Scientist: The target is mycothiol acetyltransferase, with this sequence: MDLRPYEPADDDALWELKEAFETDLGAGTGGEEKAATYEAKLTPAYRERYLAWVGRCVADDPRCVTVAAGNDLVGYAFVLPERLAMVWDAAVLNELYVAPEHRGTGIADDLMDAACTLARDQDLPLDRLVLDVDPENARAQAFYDRYGFEPWGEMVAREL

The starting design is an 83-residue minibinder: SVRAKVERIMQAIREEGDEEEMEVIARQLEKFLNVVLGPDRFRIETFRDPDDNSLVLEVWLFDDDTGEEIAFFEASVPADDSN

Predicted structure:
């Protein structure tokens, strides 16, 4: 299993992982109603916007999107380019996903190491890597705890 | 200051943003403002302008003591090029 930068030829495979990421996120965080909402946003128009945006991020720095490749892509990590890190003044791990059949094999650890390497190379005011994880996602929280992530505030939400 | 940070972010969006980047920034900014101010001291809205379909981001800040609006920021990006 090789880690390498995302390439334009990976667009279909990356999109499949992105769909799986969003579907798992919706199912794990809010039941059927949230899952249906997340799935409704996975349109061909969104695919085009997302992949174009990925292309712009990789043009800034190829290390922004790292894929785990074997016969197929089985995971990816997406660190925001430096120009989009201005909110936190720190590096942002936007997305990290590994296909279920490949979890527990060290791939997520390798992707996190690549993300941390890029984060350290970014010229940002704070020497930190931030991410957003649902408090109900115990598996993801346990993984991030192993890497020394600690809570930095809480997200709150309300119905509109 | 939080006000100065929001102004710089909104200006960056106006100059070089696109729809996906605005949405990413808006989500991150909402989380950040929740951490530093709490949920009752700001409001963020994203919507489509009905006249030209541009994506608009608006941010309000409210005074900690009085609850009165003390700042308002707006940025828009053109609709994506999906011809």
């Amino acid at each position: 299993m090789d880690l390498r930068p995302y390439e334009p030829a990976d667009d279909d495979a990356l999109w499949e992982l992105k769909e799986a990421f969003e579907t798992d996120l919706g199912a794990g965080t809010g039941g059927e109603e949230k899952a249906a909402t997340y799935e409704a946003k996975l349109t061909p128009a969104y695919r085009e916007r997302y992949l174009a945006w990925v292309g712009r991020c990789v043009a800034d720095d190829p290390r922004c999107v790292t894929v785990a490749a074997g016969n197929d892509l089985v995971g990816y990590a997406f660190v925001l380019p430096e120009r989009l890190a201005m909110v936190w003044d720190a590096a942002v791990l936007n997305e990290l996903y590994v296909a279920p059949e490949h979890r527990g094999t060290g791939i997520a650890d390798d992707l996190m190491d690549a993300a941390c390497t890029l984060a350290r190379d970014q010229d940002l005011p704070l020497d930190r890597l931030v991410l957003d994880v649902d408090p109900e996602n115990a598996r993801a929280q346990a993984f991030y705890d192993r890497y020394g992530f600690e809570p930095w505030g809480e997200m709150v939400a309300r119905e509109l | 200051s939080v006000r100065a940070k929001v102004e710089r972010i909104m200006q960056a969006i106006r100059e070089e943003g696109d729809e996906e980047e605005m949405e990413v920034i808006a989500r991150q900014l909402e989380k950040f403002l929740n951490v530093v101010l709490g949920p009752d001291r700001f409001r963020i809205e994203t919507f489509r302008d009905p006249d030209d379909n541009s994506l608009v981001l608006e941010v309000w800040l409210f005074d900690d003591d009085t609850g009165e609006e003390i700042a308002f920021f707006e940025a828009s990006v053109p609709a994506d090029d999906s011809n």

How does it sit on the target?

Colleague: All the structures and outcomes here are computed from models of the interface, and none is measured. The binder's second helix makes most of the contacts. Near its start, E20, E21 and V24 surround target W53, with the glutamates pairing with target arginines. Farther along, Q28 and F32 rest on V87 and W88 in a target loop, while K31 pairs with target D132. The binder's first helix meets the same loop through K5, I9 and A12.

Scientist: Does the substitution E20M make the binder stick better?

Colleague: Yes, it improves predicted binding and becomes the baseline. The glutamate forms a salt bridge with target R49 and leans on W53. Methionine gives up the bridge but nestles among Y46, R49, Y50 and W53 on a target helix. A flexible, nonpolar chain seems to suit this largely aromatic patch.

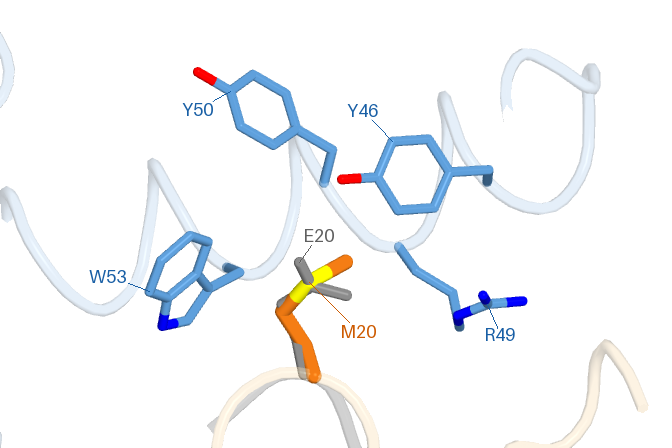
Binder E20M, with the old side chain gray, the new one orange, and target Y46, R49, Y50 and W53 blue. In every panel, a dashed line is a polar contact in that particular model; the description keeps to bonds found in a majority of the models.

Scientist: Can E21K with F32A be regarded as beneficial for engaging the target?

Colleague: No, the pair is predicted to be highly detrimental, leaving no reliable bound arrangement. In the baseline, binder E21 hydrogen-bonds to target W53 and pairs with R83, while binder F32 covers target V87 and W88. Charge reversal and lost nonpolar bulk could both hurt, but this trial cannot separate them.

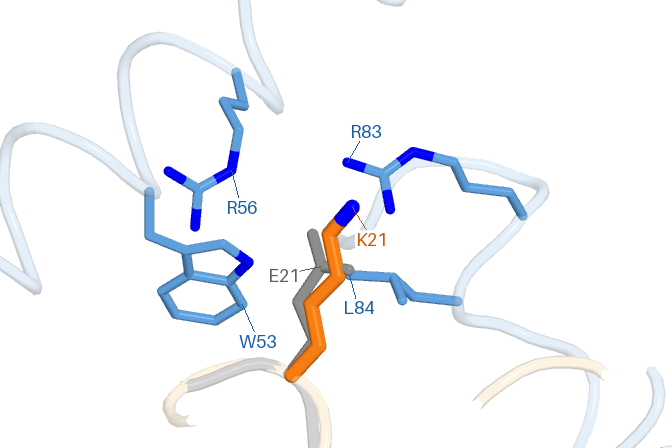
Binder E21K laid onto the baseline's pose, with target W53, R56, R83 and L84.

Scientist: Does E21Q improve binding, or is it a liability?

Colleague: It's a liability in the prediction. Glutamine still touches target L84, but the salt bridge to R83 becomes a hydrogen bond and the W53 contacts disappear. Since the two side chains are similar in size, glutamate's charged carboxylate probably matters.

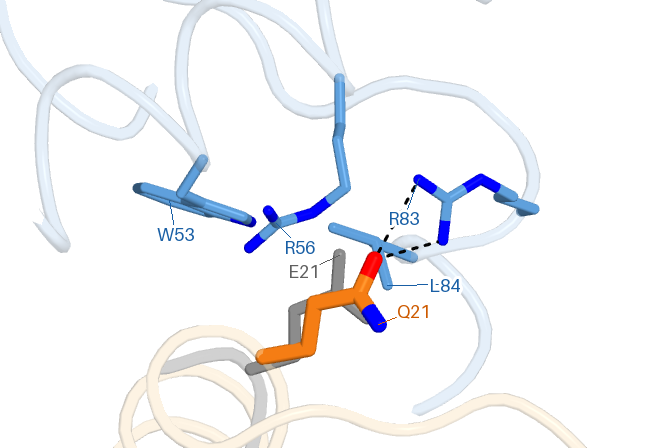
Binder E21Q beside target W53, R56, R83 and L84.

Scientist: Does M20Q with E21R strengthen binding?

Colleague: No, predicted binding gets far weaker, and the binder cannot be placed with confidence. Glutamine puts a polar amide where methionine lies among the target's aromatic rings, and arginine puts a positive charge where glutamate pairs with target R83. Either could contribute.

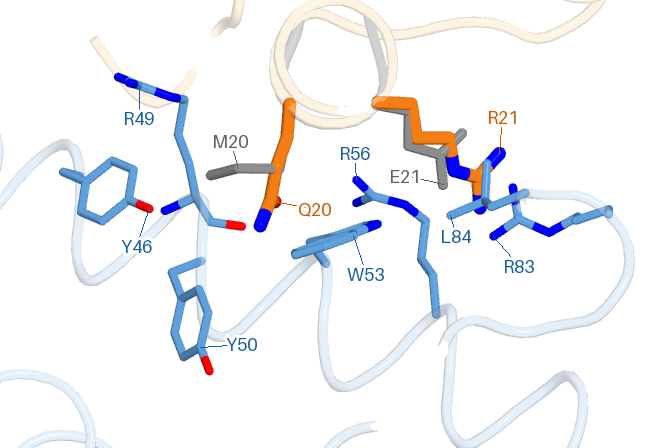
Binder M20Q and E21R laid onto the baseline's pose, with target Y46, R49, Y50, W53, R56, R83 and L84.

Scientist: Would K31R give the binder a better grip?

Colleague: No, modelled binding stays roughly where it is, so the baseline keeps lysine. That lysine pairs with target D132 and E154 and touches M155, whereas arginine keeps only the D132 salt bridge. A positive charge near that aspartate may be enough.

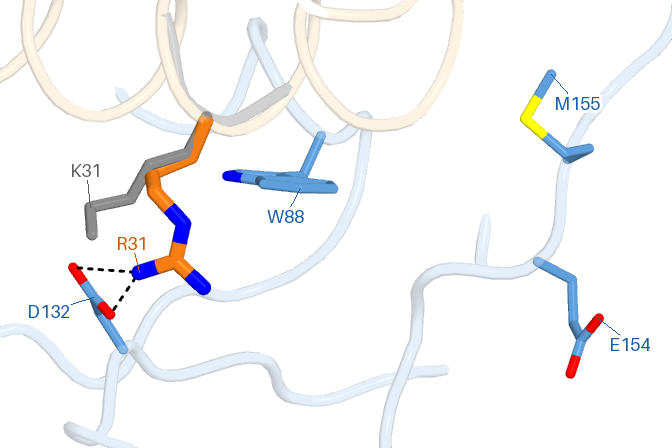
Binder K31R near target W88, D132, E154 and M155.

Scientist: Is V35L, late in the second helix, beneficial?

Colleague: Yes, it is predicted to be beneficial, and it joins E20M in the baseline. Valine touches only target W152, while leucine also reaches W88 and G153, plausibly because it is longer. Nearby, binder K31 now rests against target E154, and binder N34 gains a hydrogen bond to that same glutamate.

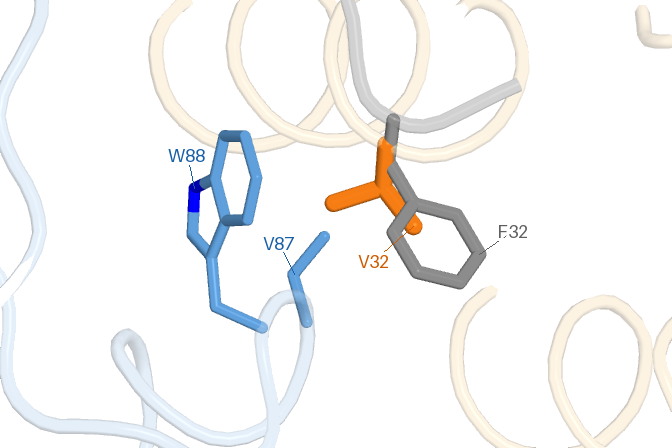
Binder F32V beside target V87 and W88.

Scientist: And taking F32V on its own, the trial just before V35L, against the baseline with only E20M: does it improve binding, or is it a liability?

Colleague: It's a severe liability by prediction, and it is not kept. Valine still contacts target V87 and W88, as phenylalanine does, but binder I9 and A12 lose target M86. The large ring may help seat both helices against the target loop. The baseline going forward holds E20M and V35L.

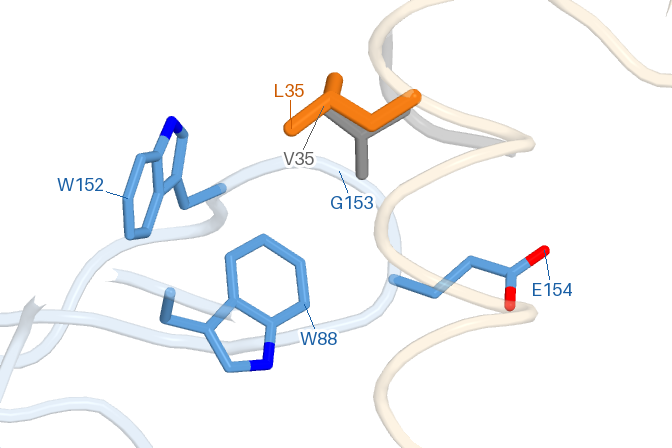
Binder V35L beside target W88, W152, G153 and E154.

Scientist: Do G17M and Q28H together strengthen binding?

Colleague: Yes, they strengthen predicted binding, and both enter the baseline. Binder G17, in the loop between the helices, has no consistent partner, whereas methionine reaches target L84 and M86. Histidine preserves glutamine's contacts with target V87 and W88, including the hydrogen bond. Target W88 also gains contact with binder K31 and loses it with L35. The added nonpolar contact is an appealing explanation, but neither substitution is tested alone.

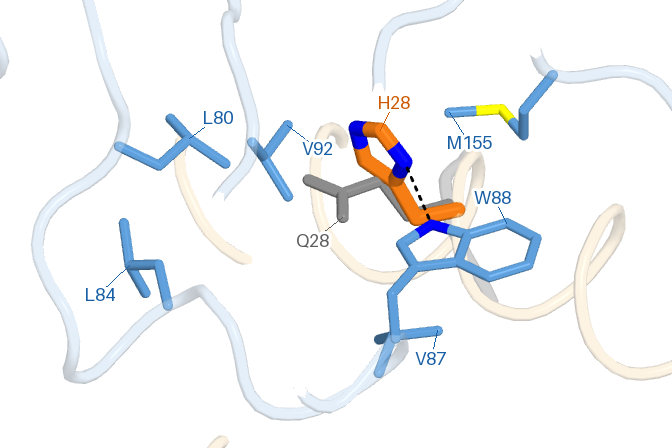
Binder Q28H among target L80, L84, V87, W88, V92 and M155.

Scientist: Does K31Y help the binder stick?

Colleague: No, it makes computed binding worse. Tyrosine spreads over target W88, D132, E154 and M155 but cannot keep lysine's salt bridge to D132. Binder R27 picks up that pairing, yet binder K5, H28 and N34 each lose a hydrogen bond. Broader packing apparently fails to repay those polar losses.

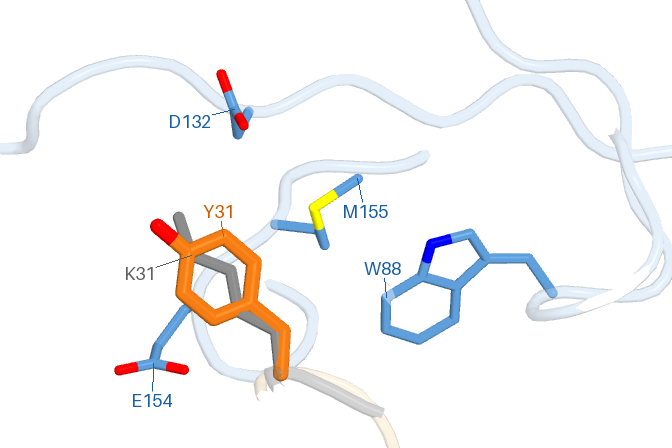
Binder K31Y near target W88, D132, E154 and M155.

Scientist: Can I9A, in the first helix, be considered beneficial?

Colleague: No, it is predicted to be detrimental. Isoleucine lies against target M86 and V87, while alanine only grazes M86, and binder A12 loses that contact too. Binder K5 and L29 gain contact with target V87, but seemingly cannot replace the missing bulk.

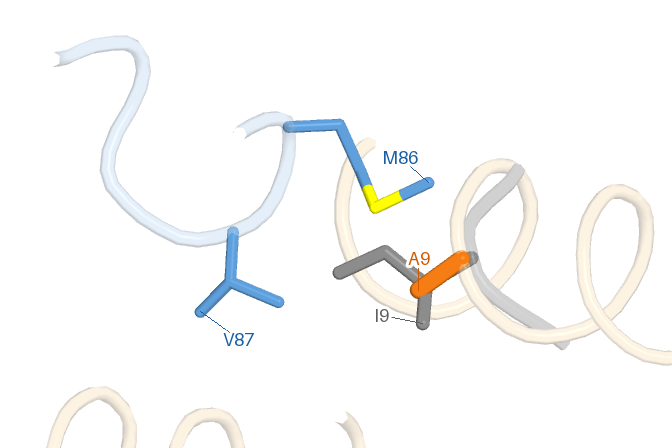
Binder I9A beside target M86 and V87.

Scientist: Is E19D with F32V an improvement or a liability?

Colleague: It's a major liability in the model. Aspartate keeps the glutamate's salt bridge to target R49, and valine still meets V87 and W88. Despite new contacts elsewhere, binder A12 again loses target M86. Given its effect alone, F32V is the likelier cause.

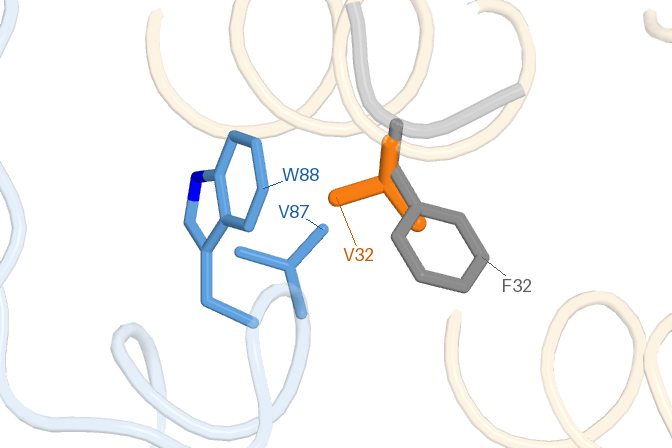
Binder F32V with target V87 and W88.

Scientist: Do the loop substitutions D18S and D80T strengthen binding?

Colleague: No, predicted binding stays about the same, and the baseline is unchanged. Binder D18 pairs with target R56, and binder D80 with target R49. Serine still touches R56, while threonine hardly reaches R49. Both salt bridges appear dispensable, although a new contact between binder H28 and target M155 could offset some loss.

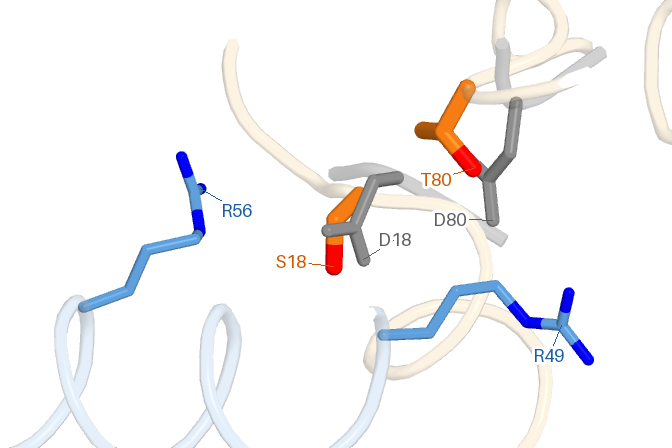
Binder D18S and D80T with target R49 and R56.

Scientist: Does I9M make the binder hold on better?

Colleague: No, it is expected to bind worse. Methionine touches target M86 and V87 just as isoleucine does, so the contacts don't explain the drop. With alanine also worse, this site may prefer isoleucine's particular branched shape.

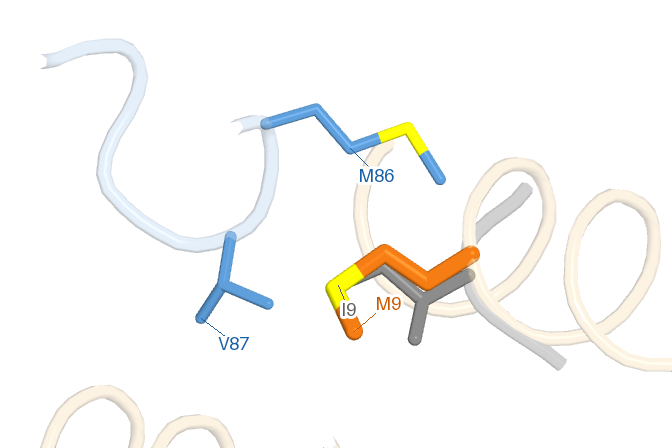
Binder I9M beside target M86 and V87.

Scientist: Is E21K by itself beneficial for engaging the target?

Colleague: No, it is predicted to be very detrimental, and no convincing complex emerges. The baseline's glutamate pairs with target R56 and R83, hydrogen-bonds to W53 and touches L84. Lysine would probably be repelled by those arginines. This also shows that E21K can disrupt the modelled complex without F32A.

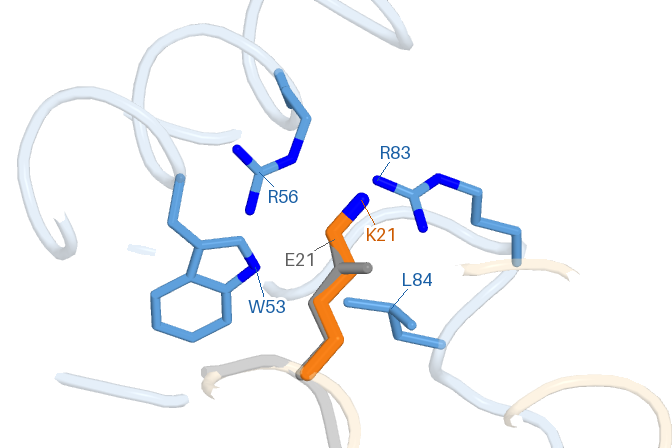
Binder E21K laid onto the baseline's pose, near target W53, R56, R83 and L84.

Scientist: Does E21D with K31H improve binding, or is it a liability?

Colleague: It's a large predicted liability, with no dependable placement of the binder. Aspartate keeps the charge but may be too short to span target W53, R56 and R83. Histidine, mostly neutral, would probably forfeit lysine's salt bridge to target D132. Their separate shares are unknown.

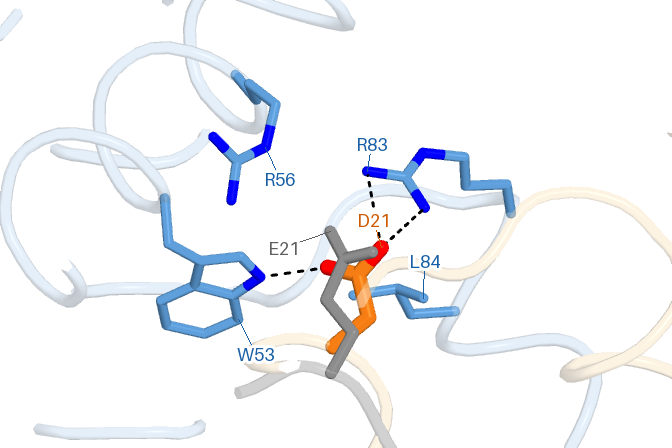
Binder E21D with target W53, R56, R83 and L84.

Scientist: Does L29W, in the second helix, strengthen binding?

Colleague: No, computed binding gets much weaker. Leucine only brushes target V87, and tryptophan makes fuller contact with it. However, binder H28 loses target V87 and binder A12 loses target M86. The bulky ring may crowd its neighbours away from the target loop.

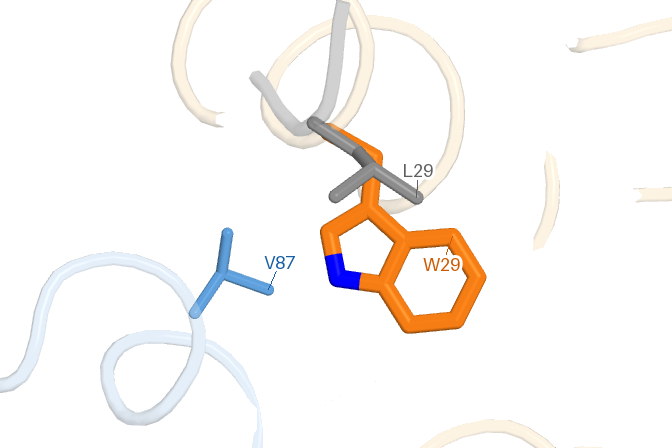
Binder L29W beside target V87.

Scientist: Does M20Y make the binder stick better?

Colleague: No, it makes predicted binding far worse. Tyrosine touches target Y46, R49, Y50 and W53 as methionine does, and even adds a hydrogen bond to Y46, so the contacts alone don't account for this. Perhaps a rigid ring fits poorly where a slender chain can adapt.

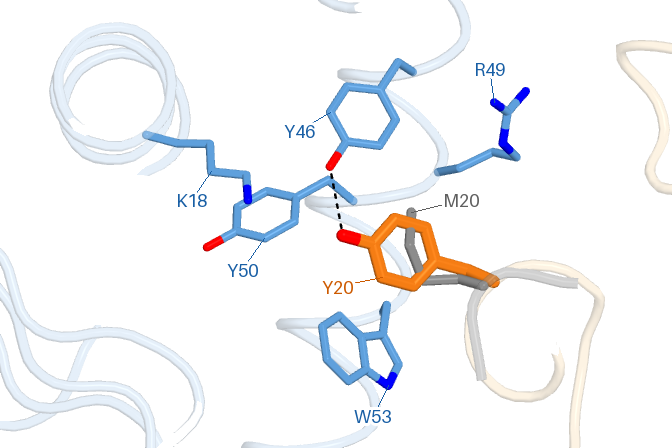
Binder M20Y among target K18, Y46, R49, Y50 and W53.

Scientist: Can D18K be regarded as beneficial?

Colleague: No, it is strongly detrimental in the prediction. Lysine touches target R56 without aspartate's salt bridge, and the binder shifts. New contacts form elsewhere, but binder K5, I9 and A12 all lose their hold on target M86. Since serine is tolerated here alongside D80T, charge repulsion is a likelier cause than the missing bridge.

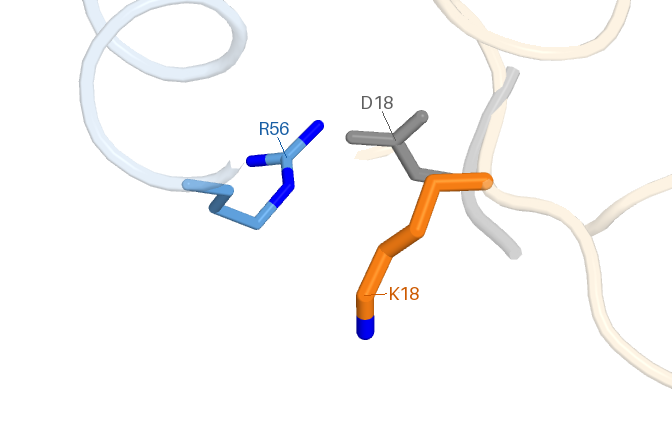
Binder D18K beside target R56.

Scientist: Which design is best overall?

Colleague: The one carrying G17M, E20M, Q28H and V35L. Its interface is modelled with confidence, and it is predicted to bind far better than the starting design: SVRAKVERIMQAIREEMDEMEMEVIARHLEKFLNLVLGPDRFRIETFRDPDDNSLVLEVWLFDDDTGEEIAFFEASVPADDSN

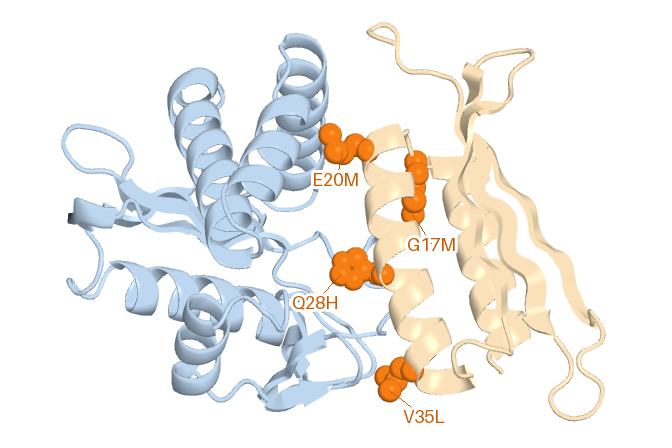
The whole final complex, with the target pale blue, the binder pale orange and side chains that differ from the start as orange spheres.

Scientist: What does this target want from a binder?

Colleague: The predictions favor glutamate at binder position 21, among target W53, R56 and R83, next to a flexible methionine at 20 for the aromatic patch. Against the target loop from M86 to W88, they favor isoleucine at binder position 9 and phenylalanine at 32, with leucine at 35 reaching target W152. Binder position 31 does best with lysine or arginine facing target D132, and binder M17 and H28 are favored as a pair.

They argue against positive charge at binder positions 18 and 21, a neutral amide at 21, smaller side chains at 9 and 32, and large aromatic rings at 20, 29 and 31. Extra contacts alone are a poor guide. Several weaker designs gain some while the first helix loses contact with target M86, so that seating appears worth preserving.